Side-chain swaps in a nanobody directed at an anti-sigma factor antagonist

The site on this anti-sigma factor antagonist from a Rhodospirillaceae bacterium poses a problem of mixed chemistry. It is largely helical, and its apolar side chains lie among serines, charged residues and backbone polar groups. A binder must cover the apolar surface while making up for the water it strips from the polar parts. All structures and binding outcomes here are computer predictions, and none has been measured.

Target sequence: MEMNLEEVGSISRFILNGKLDAKGAEQIELRFTAAVSGRTKVAIDLAAVDYISSIGIRILVVAGKTVARRGGKLVMFSASETVAKILMAAGVTDFLPLLEDWAAASQSFA

Starting nanobody (VHH) sequence: EVQLVESGGGLVQAGGSLRLSCVASGILTDDTLLAWYRQPPGNERDWVATIVMDLTLYADSVKGRFTVSRDNAKNTLYLQMNSLEPEDTATYYCWDFNENIWGQGTLVTVSS

Predicted structure:
Amino acid sequence: MEMNLEEVGSISRFILNGKLDAKGAEQIELRFTAAVSGRTKVAIDLAAVDYISSIGIRILVVAGKTVARRGGKLVMFSASETVAKILMAAGVTDFLPLLEDWAAASQSFA
Amino acid sequence: EVQLVESGGGLVQAGGSLRLSCVASGILTDDTLLAWYRQPPGNERDWVATIVMDLTLYADSVKGRFTVSRDNAKNTLYLQMNSLEPEDTATYYCWDFNENIWGQGTLVTVSS
Repeated sequence: MEMNLEEVGSISRFILNGKLDAKGAEQIELRFTAAVSGRTKVAIDLAAVDYISSIGIRILVVAGKTVARRGGKLVMFSASETVAKILMAAGVTDFLPLLEDWAAASQSFA
Repeated sequence: EVQLVESGGGLVQAGGSLRLSCVASGILTDDTLLAWYRQPPGNERDWVATIVMDLTLYADSVKGRFTVSRDNAKNTLYLQMNSLEPEDTATYYCWDFNENIWGQGTLVTVSS
């Protein structure tokens, strides 16, 4: 699992690549958590995420709660059909918006 | 092979409380993502609550009234339902995300 951070205007785009499972979470969690804690407009790019586990779900939701405590918003976008079904089934999409693409994600902060 | 068995459903008056249990035949750990769903009569199955490690999530319709919890030593998931309303009438199912299995459900009927 790799993570790249891209600032696009006032929005922080977190680009995740690989599997967000127990190993993937261990590889990025400290850096991801630290970067998210300082931001209020967070967009998670899931286009290159192959799979998400229960641990991966926890990491995303905790990040969303952290951003919300600062008065901000965390959204997700571009999930594969498989990843989208997982997030929906676990109830995550009722808490964290899952949007179709970057255009939708950026507009959600307007 | 893991099996899930819900229990604790029944008839209760509006404003009442009920505690549902879901017993797993396998071992539950904190990493196990478990959820409650419900299916009202003639409707589709709706998500109610999710628990994984120390994280809980609730559907807006039950927030503040329902509490999901678990006891891994007993391999049991719980749903404490307070301030029940007729709209909560449904068959309640537990779901194990990791194994992708469902219980057979327990019926909750809330009378006015």

Numbering is sequential along each chain, with no antibody scheme applied. Target residues are always marked as such, and all others belong to the binder.

In the starting complex, CDR1 lies against target S54, I55, I57 and A90. CDR2 reaches target R58, V61, K65, V92 and F95, while CDR3 meets target S53, S54, I86 and A89. Framework residues Y37 and W47 also take part. Each variant is built on the best design so far, initially the starting nanobody, and replaces it only if predicted to bind better.

1. When L57->F in CDR2 and F97->N in CDR3 are modeled together, the complex is greatly destabilized. L57 originally rests against target V61, V92 and F95, and F97 against target S53, S54 and I86. The variant has no reliable placement, so its contacts cannot be read. Crowding at 57 and lost apolar surface at 97 are both plausible causes.

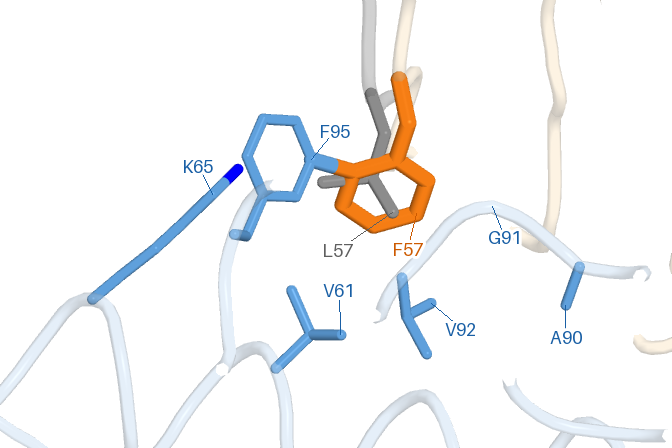
L57->F, with the old side chain in gray, the new one in orange and target residues, including V61, V92 and F95, in blue. Here and below, any dashes link polar atoms that lie close in one sampled model; the discussion ignores those that don't recur across predictions.

2. For V52->I in CDR2 with F97->L, the bottom line is improved predicted binding. V52 touches only target S54, whereas the longer I52 also reaches target I57 and R58. L97 trades the ring's contacts for target A89 and A90, whose small side chains may let a branched aliphatic group approach closely. Elsewhere, T50 settles against target A90, while L55 loses target K65 and L57 loses target V61. The credit cannot be divided, and both swaps carry forward.

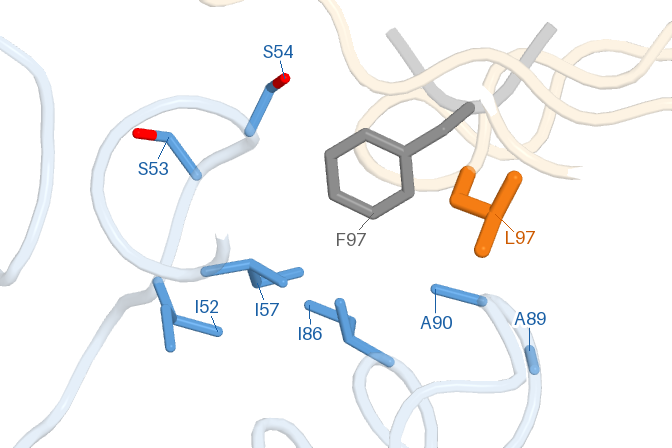
F97->L near target S53, S54, I86, A89 and A90.

3. After L33->F in CDR1 and T50->Q in CDR2, predicted affinity is much lower. L33 lies against target S54 and A90, and T50 hydrogen-bonds to the backbone of that same alanine. No credible bound arrangement emerges for the variant. Both replacements are larger, suggesting that space around target A90 is limited.

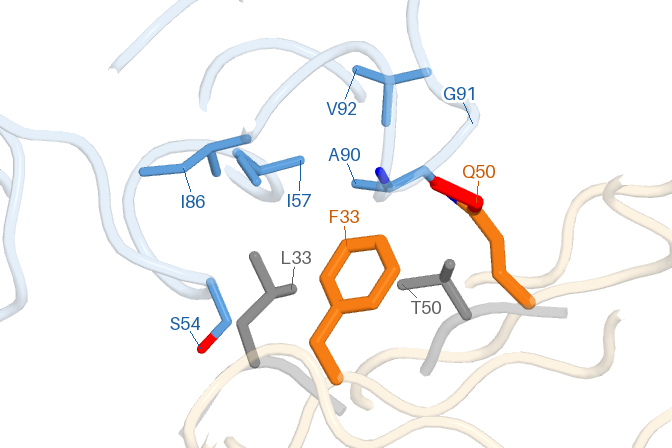
L33->F and T50->Q near target S54, I57 and A90.

4. What L55->V in CDR2 does, essentially, is leave predicted binding as it was. Valine touches target R58 and V61, just as leucine does. The shorter side chain seems sufficient but offers no clear advantage here, and L55 stays.

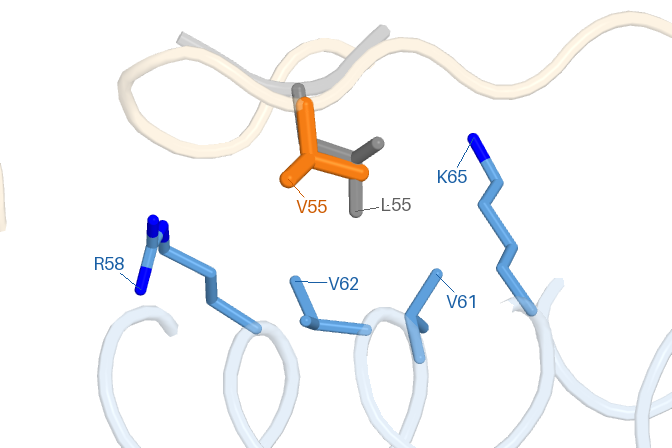
L55->V beside target R58 and V61.

5. Relative to the best design so far, N98->Y with E99->R in CDR3 strengthens the predicted association. N98 only grazes target Y51. Y98 lies against target Y51, S53 and I86 and hydrogen-bonds to the backbone of target I52 and S54, although D31 loses its contact with target I55. A ring bearing a hydroxyl plausibly suits this partly polar patch. Position 99 has no persistent target contact before or after, but the charge reversal could still contribute. Both swaps are kept.

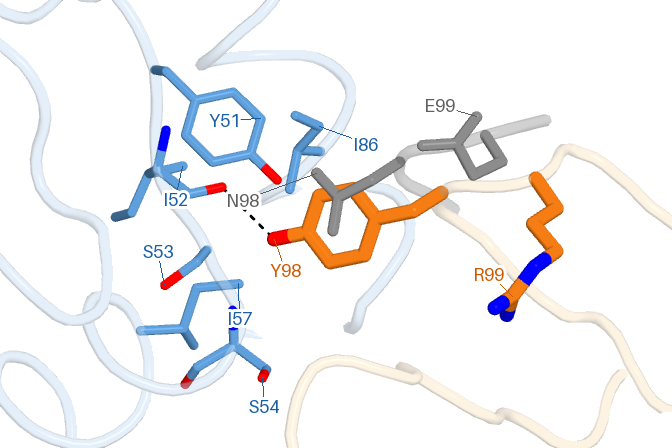
N98->Y and E99->R, shown with target Y51, I52, S53, S54 and I86.

6. Following D54->E in CDR2 and L97->Y, predicted affinity decreases. E54 preserves the salt bridge to target R58 and lies more closely along that residue, while D31 gains a backbone hydrogen bond to target S54. Y97 keeps target I86 and A89 but loses the contact that leucine makes with target A90. A poorer fit of the ring is a possible explanation, though the longer acid may share the cost.

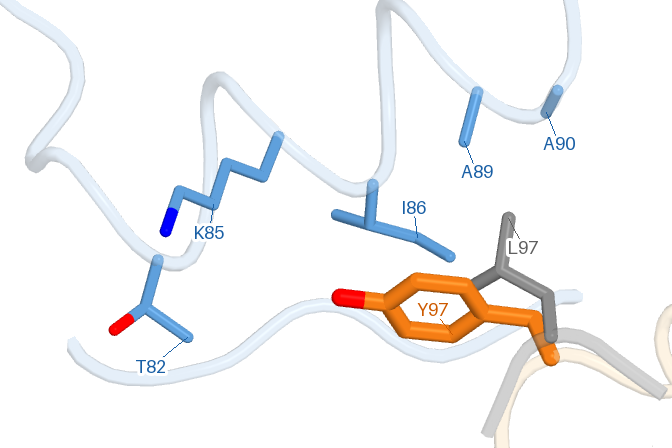
L97->Y near target I86, A89 and A90.

7. When Y58->E in CDR2 and Y98->Q are modeled, the stability of the complex is about unchanged. Position 58 only brushes target F95 in either form. Q98 replaces the tyrosine's packing and backbone bonds with a hydrogen bond to target Y51, and W47 loses target D94. Meanwhile, D31 gains hydrogen bonds to target S53 and the backbone of target S54 and I55, which may compensate. Neither swap is adopted.

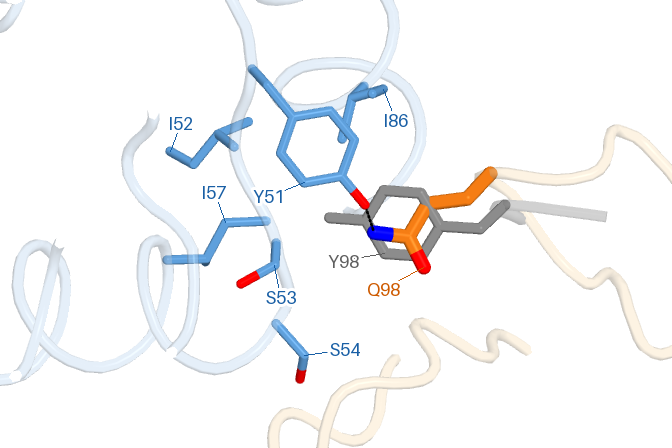
Y98->Q near target Y51, I52, S53 and S54.

8. The net result of L55->V, now in the design carrying Y98 and R99, is improved predicted binding. Position 55 again touches target R58 and V61 with either side chain. The differences lie elsewhere: L57 regains target V61, and D31 regains target I55 and makes a backbone hydrogen bond to target S54 as D30 loses one. The smaller residue may let the loops settle differently, but its own contacts do not explain why the outcome differs from variant 4. V55 carries forward.

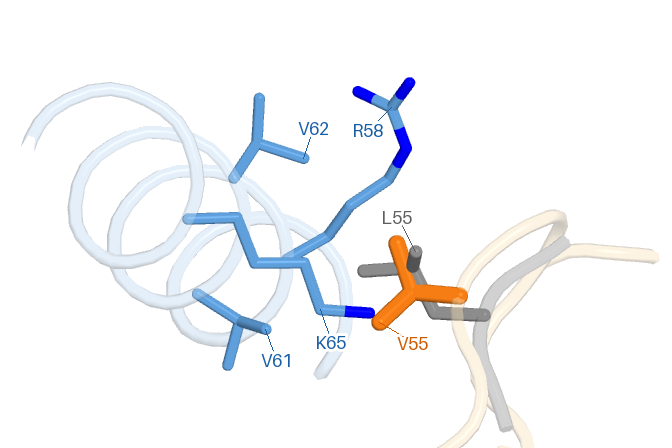
L55->V with target R58, V61, V62 and K65.

9. After L97->F, which restores the starting residue, predicted affinity is much lower. The ring touches target I86 but gives up target A89 and A90. This lone swap shows that leucine matters in the present design, probably because it fits against the alanines better than a flat ring does.

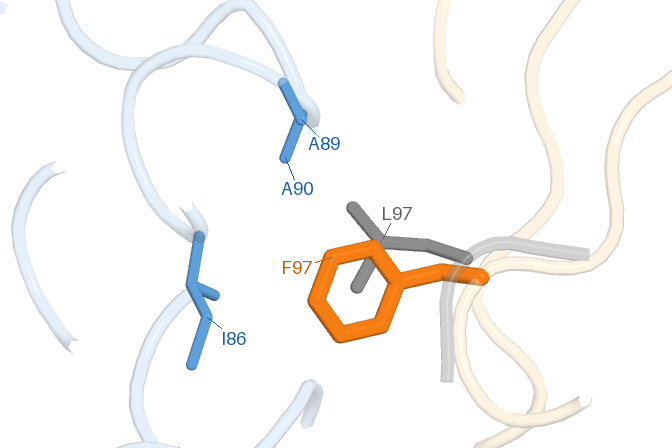
L97->F beside target I86, A89 and A90.

10. The effect of L97->N is to reduce predicted binding sharply. Asparagine is close to leucine in size, yet it leaves target A89 and A90 and only skims target I86. Neighboring Y98 loses target Y51 and S53 and its bond to the backbone of target I52, although L33 gains target I57. Apolar character at 97 thus appears to matter both directly and for positioning the next residue.

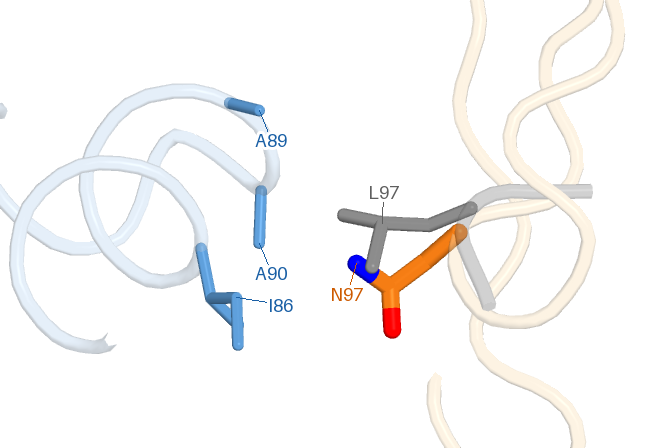
L97->N beside target I86, A89 and A90.

11. Compared with the best design so far, T50->Y greatly weakens the predicted association. Threonine hydrogen-bonds to the backbone of target A90, whereas the tyrosine variant cannot be placed with confidence. Tyrosine also has a hydroxyl, but holds it much farther from the main chain, on a ring that probably does not fit here.

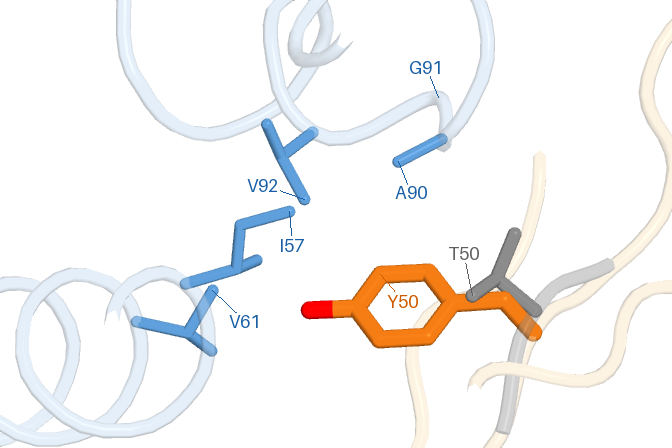
T50->Y near target A90, G91 and V92.

12. Following Y98->W, predicted affinity is roughly maintained. Tryptophan keeps target S53 and I86 and hydrogen-bonds to target S54, but gives up target Y51 and the backbone bond to target I52. D31 also loses target I55, and L33 loses target S54. Together with variant 7, this suggests that position 98 accepts differently shaped side chains able to form a hydrogen bond. Y98 stays.

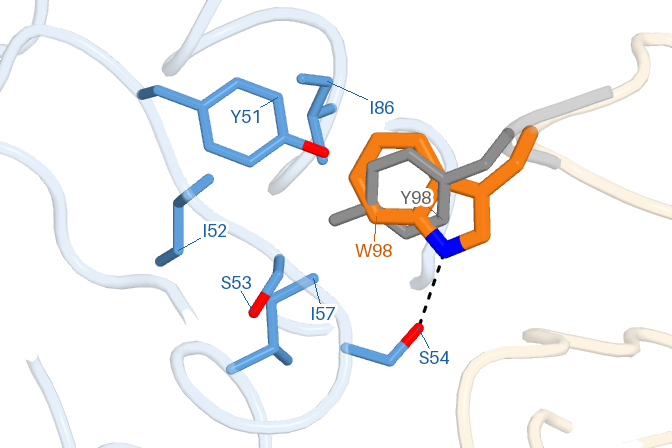
Y98->W near target Y51, I52, S53, S54 and I86.

13. When L33->V and the CDR2 swap M53->V are modeled, the complex is destabilized. V33 retains target S54 but no longer reaches target A90, while V53 adds target S54 to the methionine's contact with target R58. D30, T50 and D54 gain contacts, but W47 loses target A90 and D31 loses target I55. Thinner coverage of the alanine may be the cost, though neither swap is tested alone.

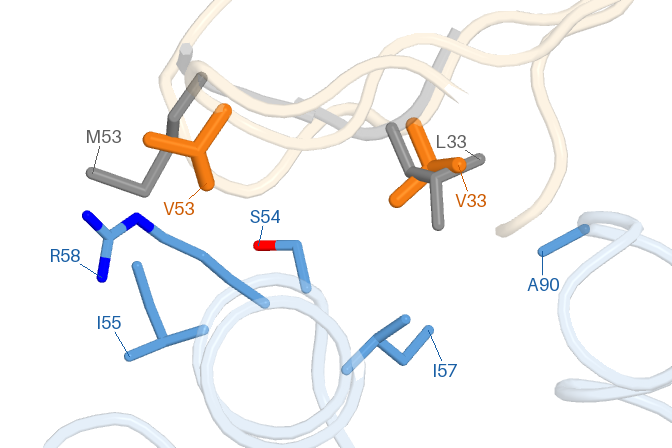
M53->V and L33->V near target S54, R58 and A90.

14. For T50->S with L57->D, the bottom line is far poorer predicted binding, and no dependable pose is found. Serine keeps a hydroxyl that could bond to the backbone of target A90, but lacks threonine's methyl group. Aspartate would bring a charge to target V61, V92 and F95, where leucine sits. Burying that charge seems the likelier problem, although the pair cannot settle this.

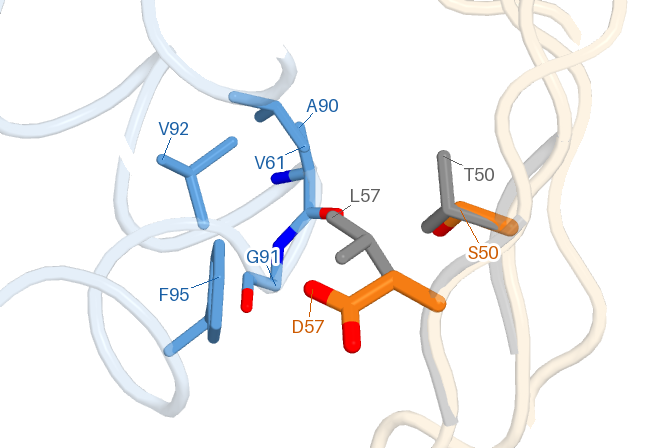
L57->D and T50->S laid onto the earlier design's pose, near target V61, A90, V92 and F95.

15. After L33->I and I52->L, predicted affinity is much lower. I33 keeps target S54 but loses target A90, while L52 keeps target S54 and I57 and adds target R58. Despite new contacts from D31, T50 and M53, D31 loses target I55, L57 loses target V61, and Y98 loses its bond to the backbone of target S54. Both swaps exchange isomers, which points to branching geometry as the cause.

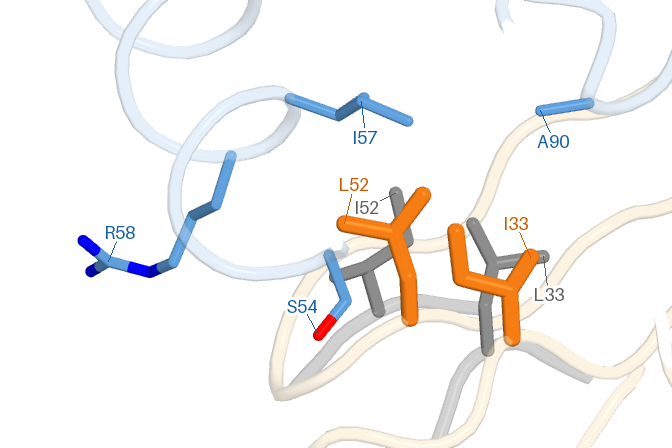
I52->L and L33->I near target S54, I57, R58 and A90.

16. What L33->N and D54->E do together is cut predicted binding severely. Where leucine sits firmly against target S54 and A90, asparagine makes only glancing contact with them and with target I57. E54 again keeps the salt bridge to target R58, and T50 moves against target A90, but V55 loses target R58 and L97 loses target A90. A polar amide probably suits position 33 poorly, although E54 also appears in the weakened variant 6 and may contribute.

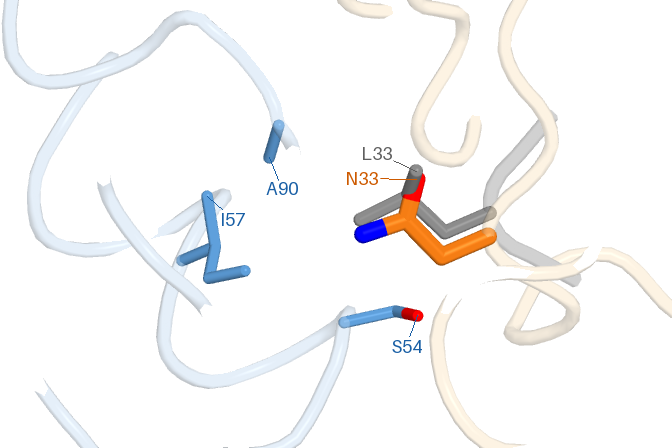
L33->N near target S54, I57 and A90.

17. Relative to the best design so far, L33->R with I52->Y greatly weakens the predicted association. L33 and I52 flank target S54, reaching target A90 and I57 respectively, and the variant has no trustworthy placement. A long charged chain and a bulky ring probably overfill this region, but their separate effects are unknown.

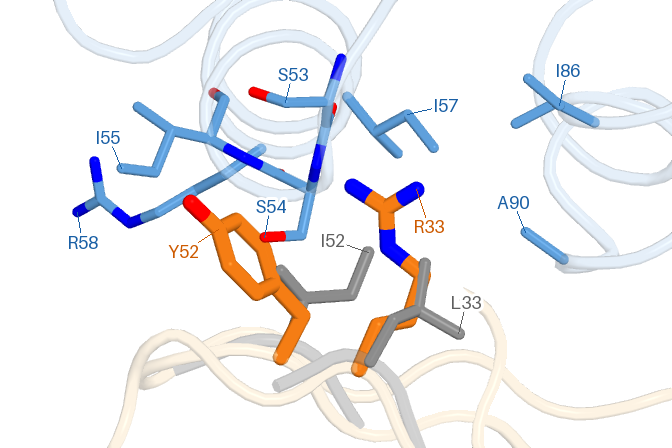
L33->R and I52->Y laid onto the earlier design's pose, near target S54, I57 and A90.

The best design overall is variant 8, carrying V52->I, L55->V, F97->L, N98->Y and E99->R. It is predicted to bind far better than the starting nanobody, and its interface is modeled with confidence.

Final sequence: EVQLVESGGGLVQAGGSLRLSCVASGILTDDTLLAWYRQPPGNERDWVATIIMDVTLYADSVKGRFTVSRDNAKNTLYLQMNSLEPEDTATYYCWDLYRNIWGQGTLVTVSS

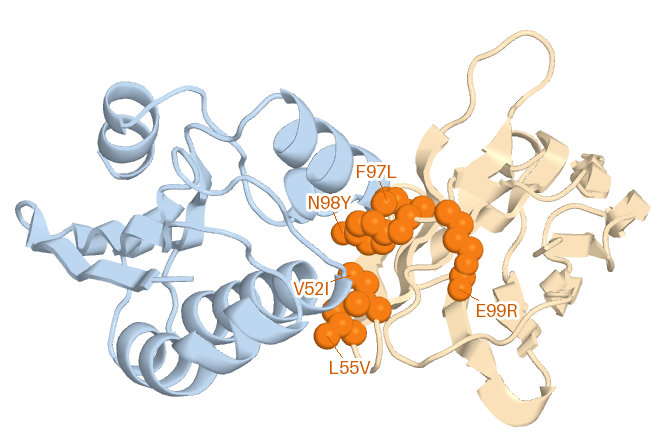
The whole final complex, with the target in pale blue, the binder in pale orange and side chains that differ from the start as orange spheres.

The predictions favor closely fitted aliphatic side chains around target A89 and A90. The clearest case is leucine at 97, where either phenylalanine or asparagine alone is very costly. They also favor leucine at 33, isoleucine at 52 beside target S54 and I57, and leucine at 57 against target V61, V92 and F95, although these preferences rest on paired swaps. Valine at 55 suffices for target R58 and V61, with a benefit that depends on the surrounding design.

Among polar contacts, the predictions favor a compact threonine at 50 bonding to the backbone of target A90, and aspartate at 54 paired with target R58. Position 98 is more permissive: tyrosine covers the patch from target Y51 to S54, and tryptophan does about as well. Y37, W47 and W95 also contact the stretch from target A89 to D94 but are never varied. The changes to avoid are added bulk near target A90, polar or charged groups at the aliphatic positions, and altered branching at 33 and 52 together.